# Minibinder mutations against a Melainabacteria HPt domain

The target is an HPt domain-containing protein from unclassified Candidatus Melainabacteria.

Target sequence: MLDENFQEGFEALRGNFALKLQDKLADLISFEKKLEETNYKLEVLQELYQIIHSISGSSGMFGFSEISEAAHKLEEVLKTVIKGNIIIEPKIINQIKMLLSGLKKEMG

Starting binder: MSEREKIIENARRAFRAAIRREKEKLGIEDVELSEEEIEKLARYVAKYYFEWFDEEYLDKLVKILLGR

Predicted starting complex, target first:
Amino acid sequence: MLDENFQEGFEALRGNFALKLQDKLADLISFEKKLEETNYKLEVLQELYQIIHSISGSSGMFGFSEISEAAHKLEEVLKTVIKGNIIIEPKIINQIKMLLSGLKKEMG
Amino acid sequence: MSEREKIIENARRAFRAAIRREKEKLGIEDVELSEEEIEKLARYVAKYYFEWFDEEYLDKLVKILLGR
């Protein structure tokens, strides 16, 4: 097997991943509506955490560093809120909104 | 080294680190795994990070990242 074949195969998967990220961006925008409708309910934050964790890890593996770092910042806040069982205050909600907006900007 | 080669090597390094972390969580960091067992573990790790992709995509990804 030639190294060029592996490189071409990897590049195709990375390109497909980048396209899928655009689909995931649309999913995040739709998920924001769910967050607002449920007033950032803990169960919904747990769903968001899973999505963000996946984006952070997968983007980092494919070398999309800006996306990965933006996702990681949000991931850490979500982890703290979820694991600490913290009451969701306007200050924390605004922080989540800002970080999610930043992530969407890096993805778009 | 070409830019594509650098990206692939970085991905492989990150993937191996993720596998190592999973072995540590399972308490098997020091356990010698067969080639088949490593592939199954790698598939599990890949599924965790790329769960929104189909099985064909994951199969190709794991093979490339393991160097196969």

None of these binders has been made or tested, so all structures and binding effects are predictions.

## The binder's central loop and first helix

Q: What do Y49F, F50L, F53L and L61W do together? Binder Tyr49 touches target Ser54, Gly57 and Met61; Phe50 touches Phe17, Ser58, Met61 and Phe62; Phe53 touches Phe17 and Lys20; and Leu61 touches Leu13 and Phe62.

A: The calculation strongly disfavors them against the starting design and finds no reliable pose. Reshaping so much hydrophobic surface probably spoils the fit.

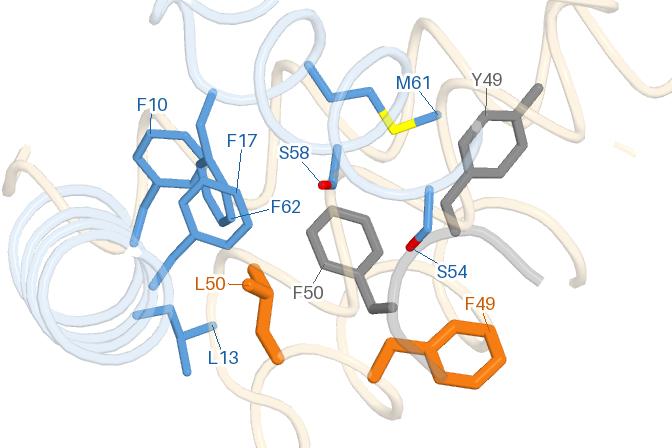
Y49F and F50L overlaid on the earlier pose near target Phe17, Met61 and Phe62, with old side chains gray, new ones orange and target residues blue. Here and below, any dashes link polar atoms that lie close in one sampled model; only those that persist from model to model count as bonds in the text.

Q: What about R4H with F53L? Binder Arg4 rests against target Glu11, and Phe53 against Phe17 and Lys20.

A: This pair is strongly disfavored, with no dependable placement. Both designs containing F53L suffer, suggesting that the ring matters, though neither isolates it.

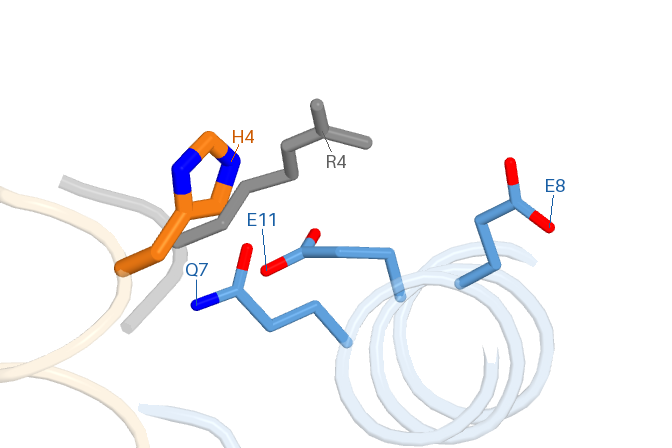
R4H near target Gln7, Glu8 and Glu11.

Q: How does I7L fare, where binder Ile7 contacts target Phe10 and Arg14?

A: It is strongly favored and becomes the incumbent, the best design so far. Leu7 touches only Arg14 in this model, while binder Ile8 shifts from target Gln7 to Phe6. These contacts hardly explain the gain; leucine's greater helix propensity may contribute.

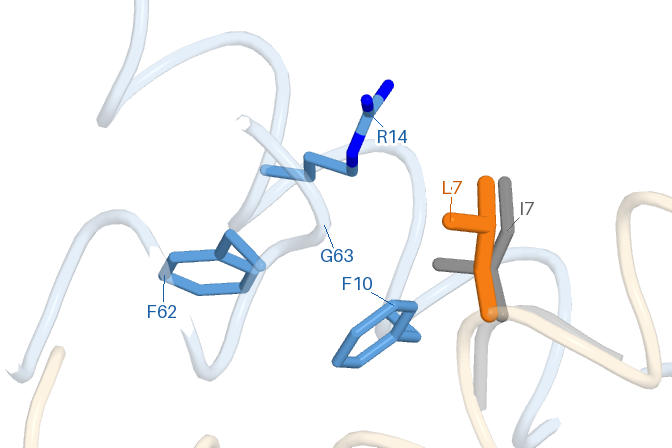
I7L near target Phe10 and Arg14.

Q: What follows from R4T, W52D, Y57D and R68V? Binder Arg4 now forms a salt bridge with target Glu11, Trp52 touches Phe17, Leu21 and Lys24, Tyr57 meets Leu13 and Asn16, and Arg68 grazes Phe6.

A: The calculation favors the set, and all four are carried forward. Thr4 hydrogen-bonds to target Glu11, and Asp57 to Asn16. Asp52 forms a backbone hydrogen bond with Lys20 and a salt bridge with Lys24, while Val68 still grazes Phe6. Binder Ser2 and Glu5 gain hydrogen bonds to target Gln7. Better polar pairing is a plausible reason, but no single mutation can be credited.

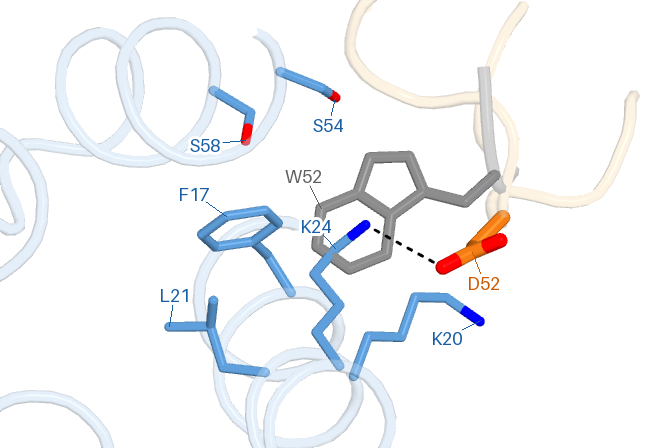
W52D near target Phe17, Lys20 and Lys24.

## Around target His53 and Met61

Q: How do A18V and Y49N compare with the incumbent? Binder Ala18 barely reaches target Met61, and Tyr49 lies over Gly57 and Met61.

A: They are heavily disfavored, leaving the pose uncertain. Asparagine may cover this patch less well than a ring, or branched valine may sit poorly in the helix.

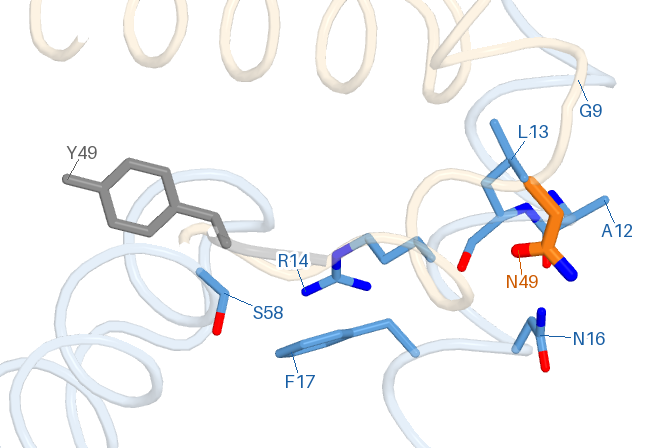
Y49N overlaid on the earlier pose, with target Leu13, Phe17 and Ser58.

Q: And A18F with Y48E? Binder Ala18 skims target Met61, while Tyr48 hydrogen-bonds to Gln50 and leans on His53.

A: Favored by the calculation, this pair joins the incumbent. Phe18 covers target Gly57 and Met61, and Glu48 hydrogen-bonds to His53. Binder Ala11 also gains contact with Met61, and Tyr49 with His53. Glycine's lack of a side chain plausibly leaves room for the new ring, though either mutation could be responsible.

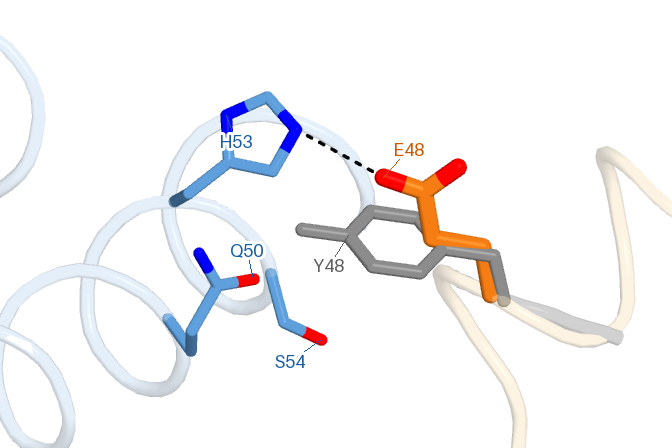
Y48E near target Gln50, His53 and Ser54.

## The interface rim and target Phe10

Q: What comes of E9I, A42G, K60L and V68R? Binder Glu9 and Ala42 have no lasting target contact, Lys60 brushes target Leu13, and Val68 brushes Phe6.

A: The calculation sees little difference, so the incumbent stays. Leu60 packs against target Gly9 and Leu13, and binder Lys63 against Phe6, but these contacts may be too peripheral to matter.

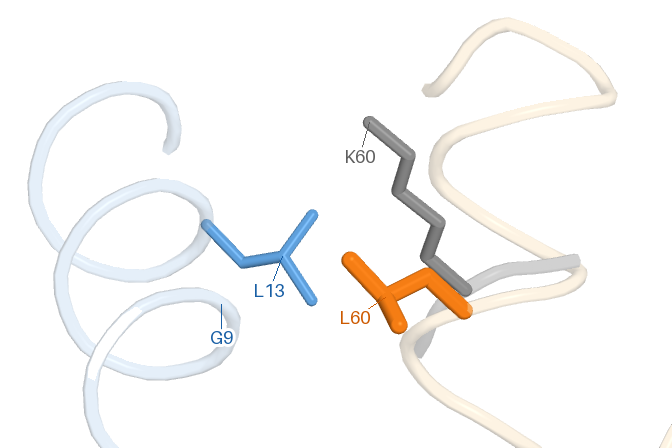
K60L near target Gly9 and Leu13.

Q: Does K63S matter, where binder Lys63 only grazes target Phe6?

A: It is neither favored nor disfavored. Ser63 makes similarly faint contact, suggesting that the long side chain contributes little.

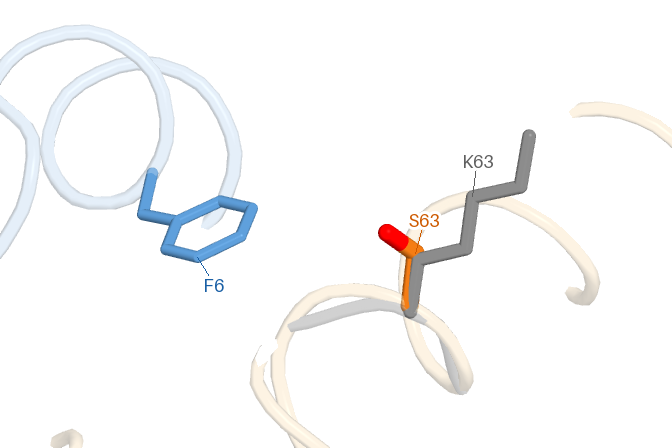
K63S near target Phe6.

Q: What happens with E48R, given binder Glu48's hydrogen bond to target His53?

A: The result is essentially level. Arg48 loses the bond and only skims target Ser54, so that bond appears dispensable. This hints that Phe18 drove the earlier gain.

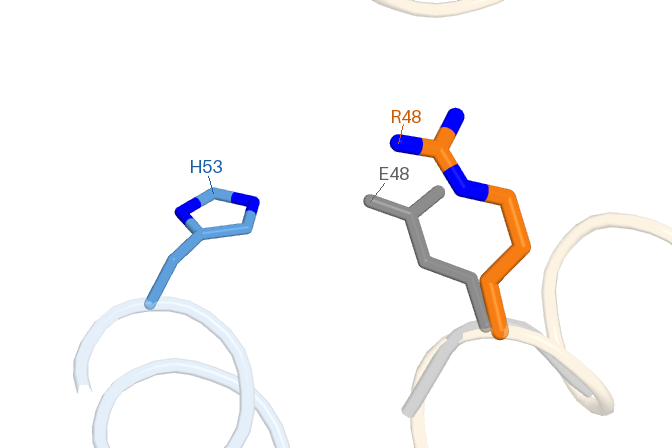
E48R near target His53.

Q: How do A11R and D52A fare? Binder Ala11 sits against target Phe10 and Met61, while Asp52 engages Lys20 and Lys24.

A: The calculation sharply disfavors them and yields no trustworthy pose. Arginine may crowd a snug hydrophobic site, and alanine cannot form the salt bridge; either could account for it.

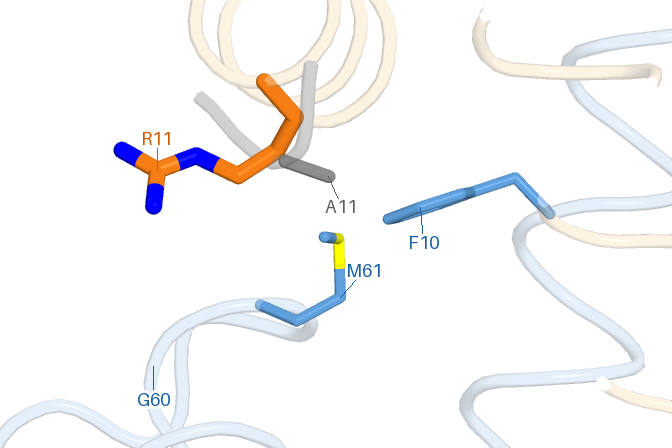
A11R near target Phe10, Gly60 and Met61.

Q: What does V68L do at the binder's tip, where Val68 scarcely meets target Phe6?

A: The calculation is indifferent. Leu68 touches Phe6 just as lightly, probably because the chain end lies at the margin of the site.

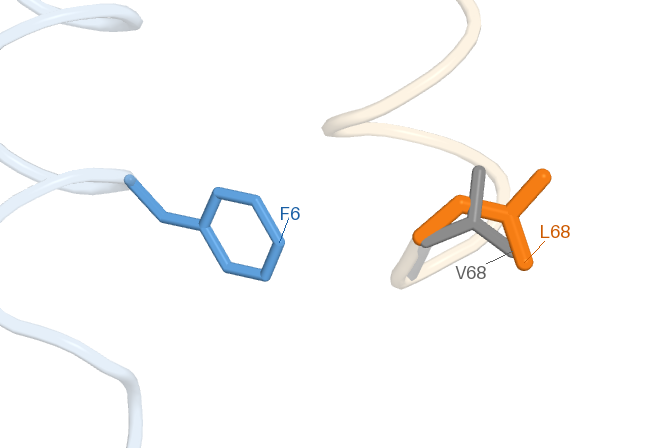
V68L near target Phe6.

Q: And K60I, where binder Lys60 brushes target Leu13?

A: It comes out about even with the incumbent. Ile60 packs against Leu13, but as with leucine, extra hydrophobic contact here seems to add little.

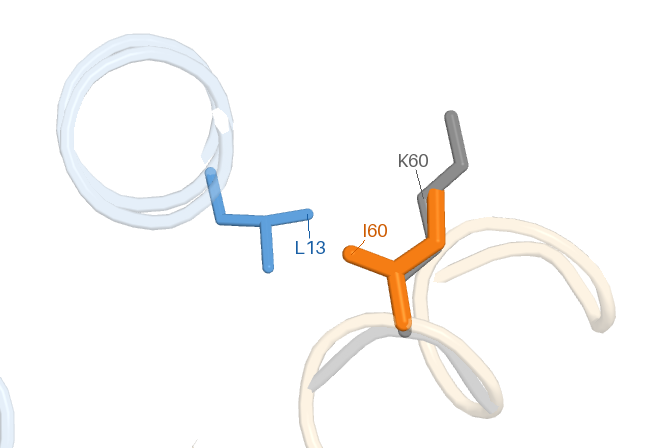
K60I near target Leu13.

Q: What is the effect of I8D? Binder Ile8 nestles against target Leu2, Gln7 and Phe10.

A: This mutation alone is strongly disfavored, and no convincing pose remains. Burying a carboxylate against leucine and phenylalanine would cost it its water without offering a compensating charge, the likely problem.

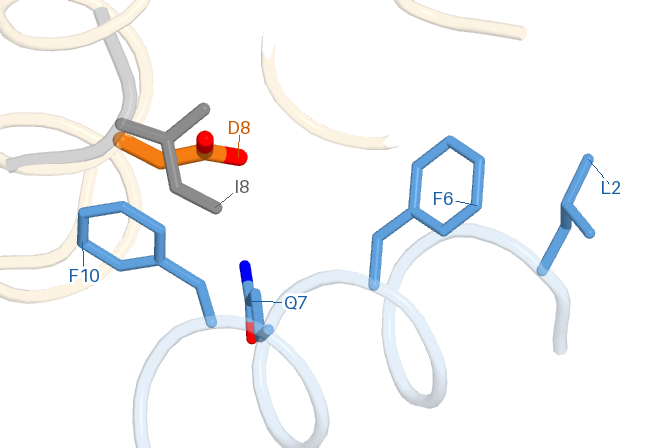
I8D near target Leu2, Phe6, Gln7 and Phe10.

Q: How about L7E next door? In the incumbent, binder Leu7 touches both target Phe10 and Arg14.

A: The calculation shows no real preference. Glu7 keeps the Phe10 contact but forms no salt bridge with Arg14. Leucine and glutamate both suit helices and lack isoleucine's branch near the backbone, so shape may matter more than hydrophobicity here.

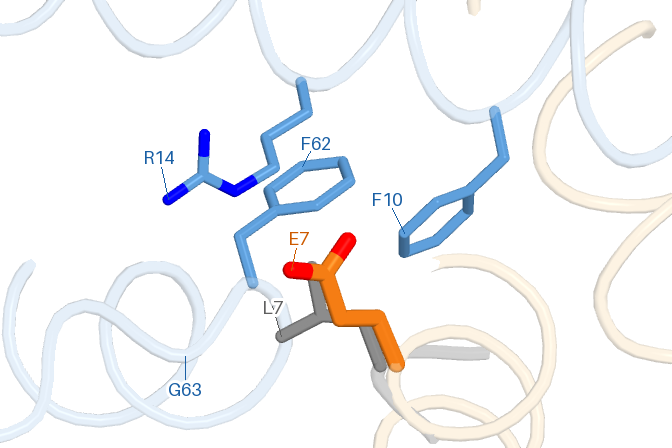
L7E near target Phe10 and Arg14.

## Outer positions and the hydrophobic center

Q: Do R20E and D30G change anything? Neither binder Arg20 nor Asp30 contacts the target consistently.

A: The design is neither favored nor disfavored. The replacements also stay clear of the target, which probably explains their tolerance.

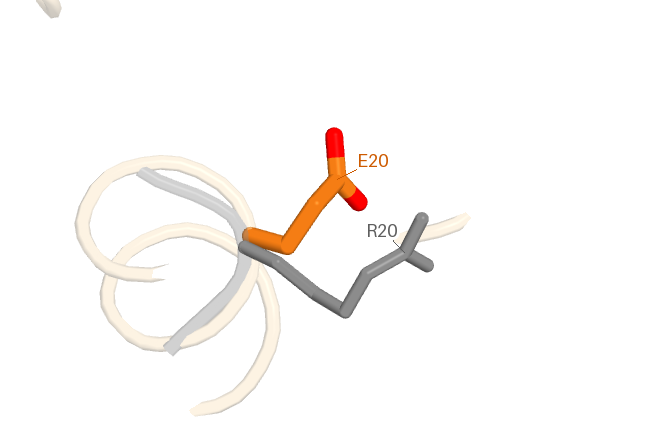
R20E, with no target residue near enough to draw.

Q: What about A11H, F50L, D52N and V68I? Binder Ala11 touches target Phe10 and Met61; Phe50 touches Phe17, Ser58, Met61 and Phe62; Asp52 pairs with Lys20 and Lys24; and Val68 grazes Phe6.

A: They are strongly disfavored, with no reliable placement. Crowding at binder position 11, a lost ring at 50 and a lost charge at 52 are all plausible causes, and each echoes an earlier disfavored design.

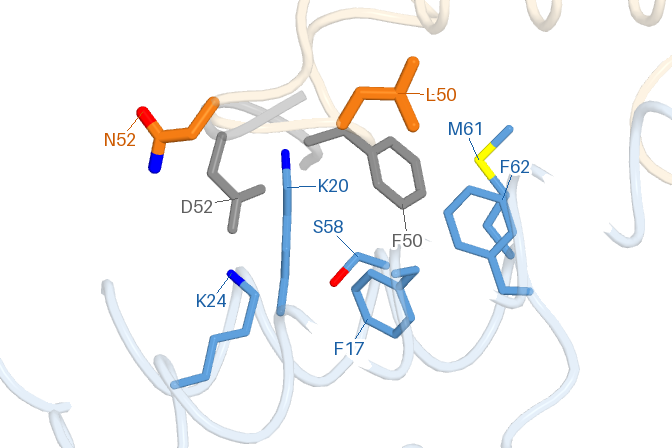
F50L and D52N near target Phe17, Lys20, Lys24, Met61 and Phe62.

Q: How do K60L and K63S behave together? Binder Lys60 and Lys63 lightly touch target Leu13 and Phe6, respectively.

A: The calculation finds little to choose between this design and the incumbent. Leu60 again reaches target Gly9 and Leu13, and Ser63 skims Phe6, consistent with a permissive rim.

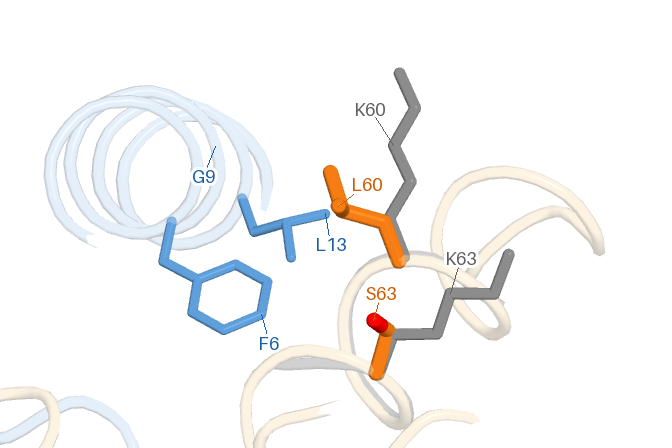
K60L and K63S near target Phe6, Gly9 and Leu13.

Q: What results from L7V, E51L, I64T and L65M? Binder Leu7 touches target Phe10 and Arg14; Glu51 grazes Ser54; Ile64 covers Phe6, Gly9 and Phe10; and Leu65 meets Met61.

A: The calculation strongly disfavors the combination. Val7 loses target Arg14, Thr64 trades Gly9 for Leu13, Leu51 packs against Ser54, and Met65 adds Phe10. Despite some gains elsewhere, binder Ser2 and Asn10 lose hydrogen bonds to target Gln7 and Gly60. Branched valine at 7, or polar threonine amid aromatic rings, may be responsible.

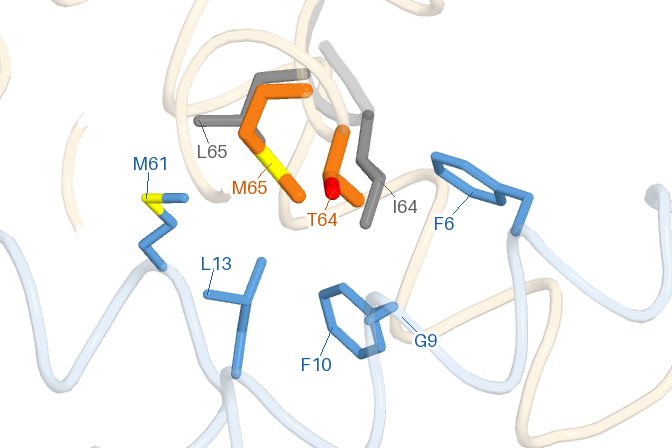
I64T and L65M near target Phe6, Gly9, Phe10, Leu13 and Met61.

Q: How do F18W and I64F fare? Binder Phe18 covers target Gly57 and Met61, and Ile64 covers Phe6, Gly9 and Phe10.

A: The pair is heavily disfavored. Trp18 keeps the same partners, but Phe64 loses target Gly9, and binder Phe53 loses Leu13 and Phe62. The added bulk may prop the interface open.

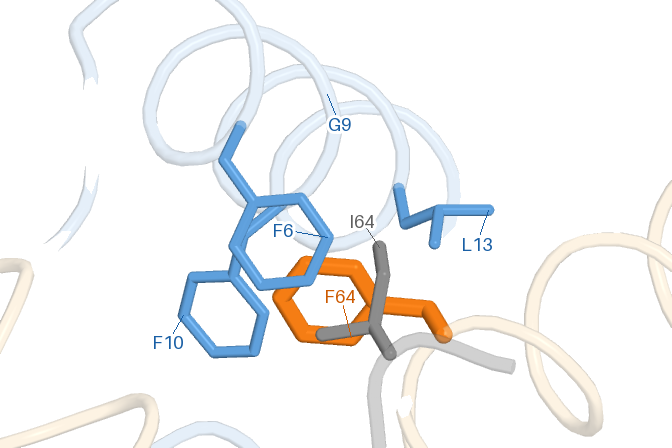
I64F near target Phe6, Gly9, Phe10 and Leu13.

## What the target wants

The best design carries R4T, I7L, A18F, Y48E, W52D, Y57D and R68V, and the calculation strongly favors it over the start.

Final binder: MSETEKLIENARRAFRAFIRREKEKLGIEDVELSEEEIEKLARYVAKEYFEDFDEEDLDKLVKILLGV

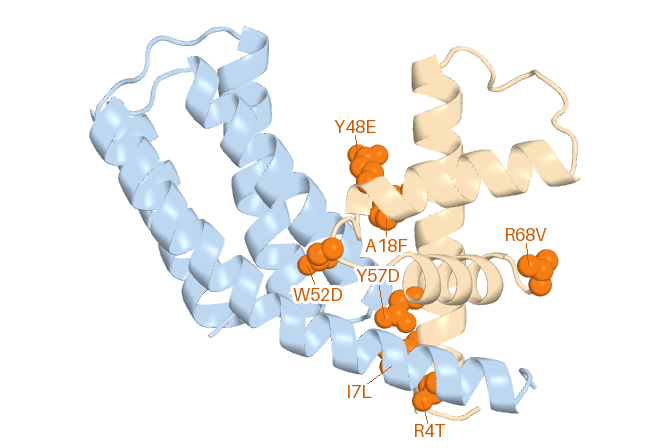
The final complex, with the target pale blue, the binder pale orange and mutated side chains as orange spheres.

The predictions favor closely fitted hydrophobic coverage of target Phe10, Leu13, Phe17, Met61 and Phe62. On the binder, that means a nonpolar Ile8, a small Ala11, aromatic rings at 18, 49, 50 and 53, and aliphatic Leu61 and Ile64. Position 7 does well with leucine or glutamate. Around this center, they favor polar partners: Thr4 for target Glu11, Asp52 for Lys24 and Asp57 for Asn16. Apart from positions 7 and 8, this evidence comes from combined mutations.

Binder positions 48, 60, 63 and 68 tolerate varied side chains with little predicted effect. The predictions argue most directly against an acid at 8, and more tentatively against branching near the backbone at 7, extra bulk at 11 or 64, and removing the central rings or Asp52's charge.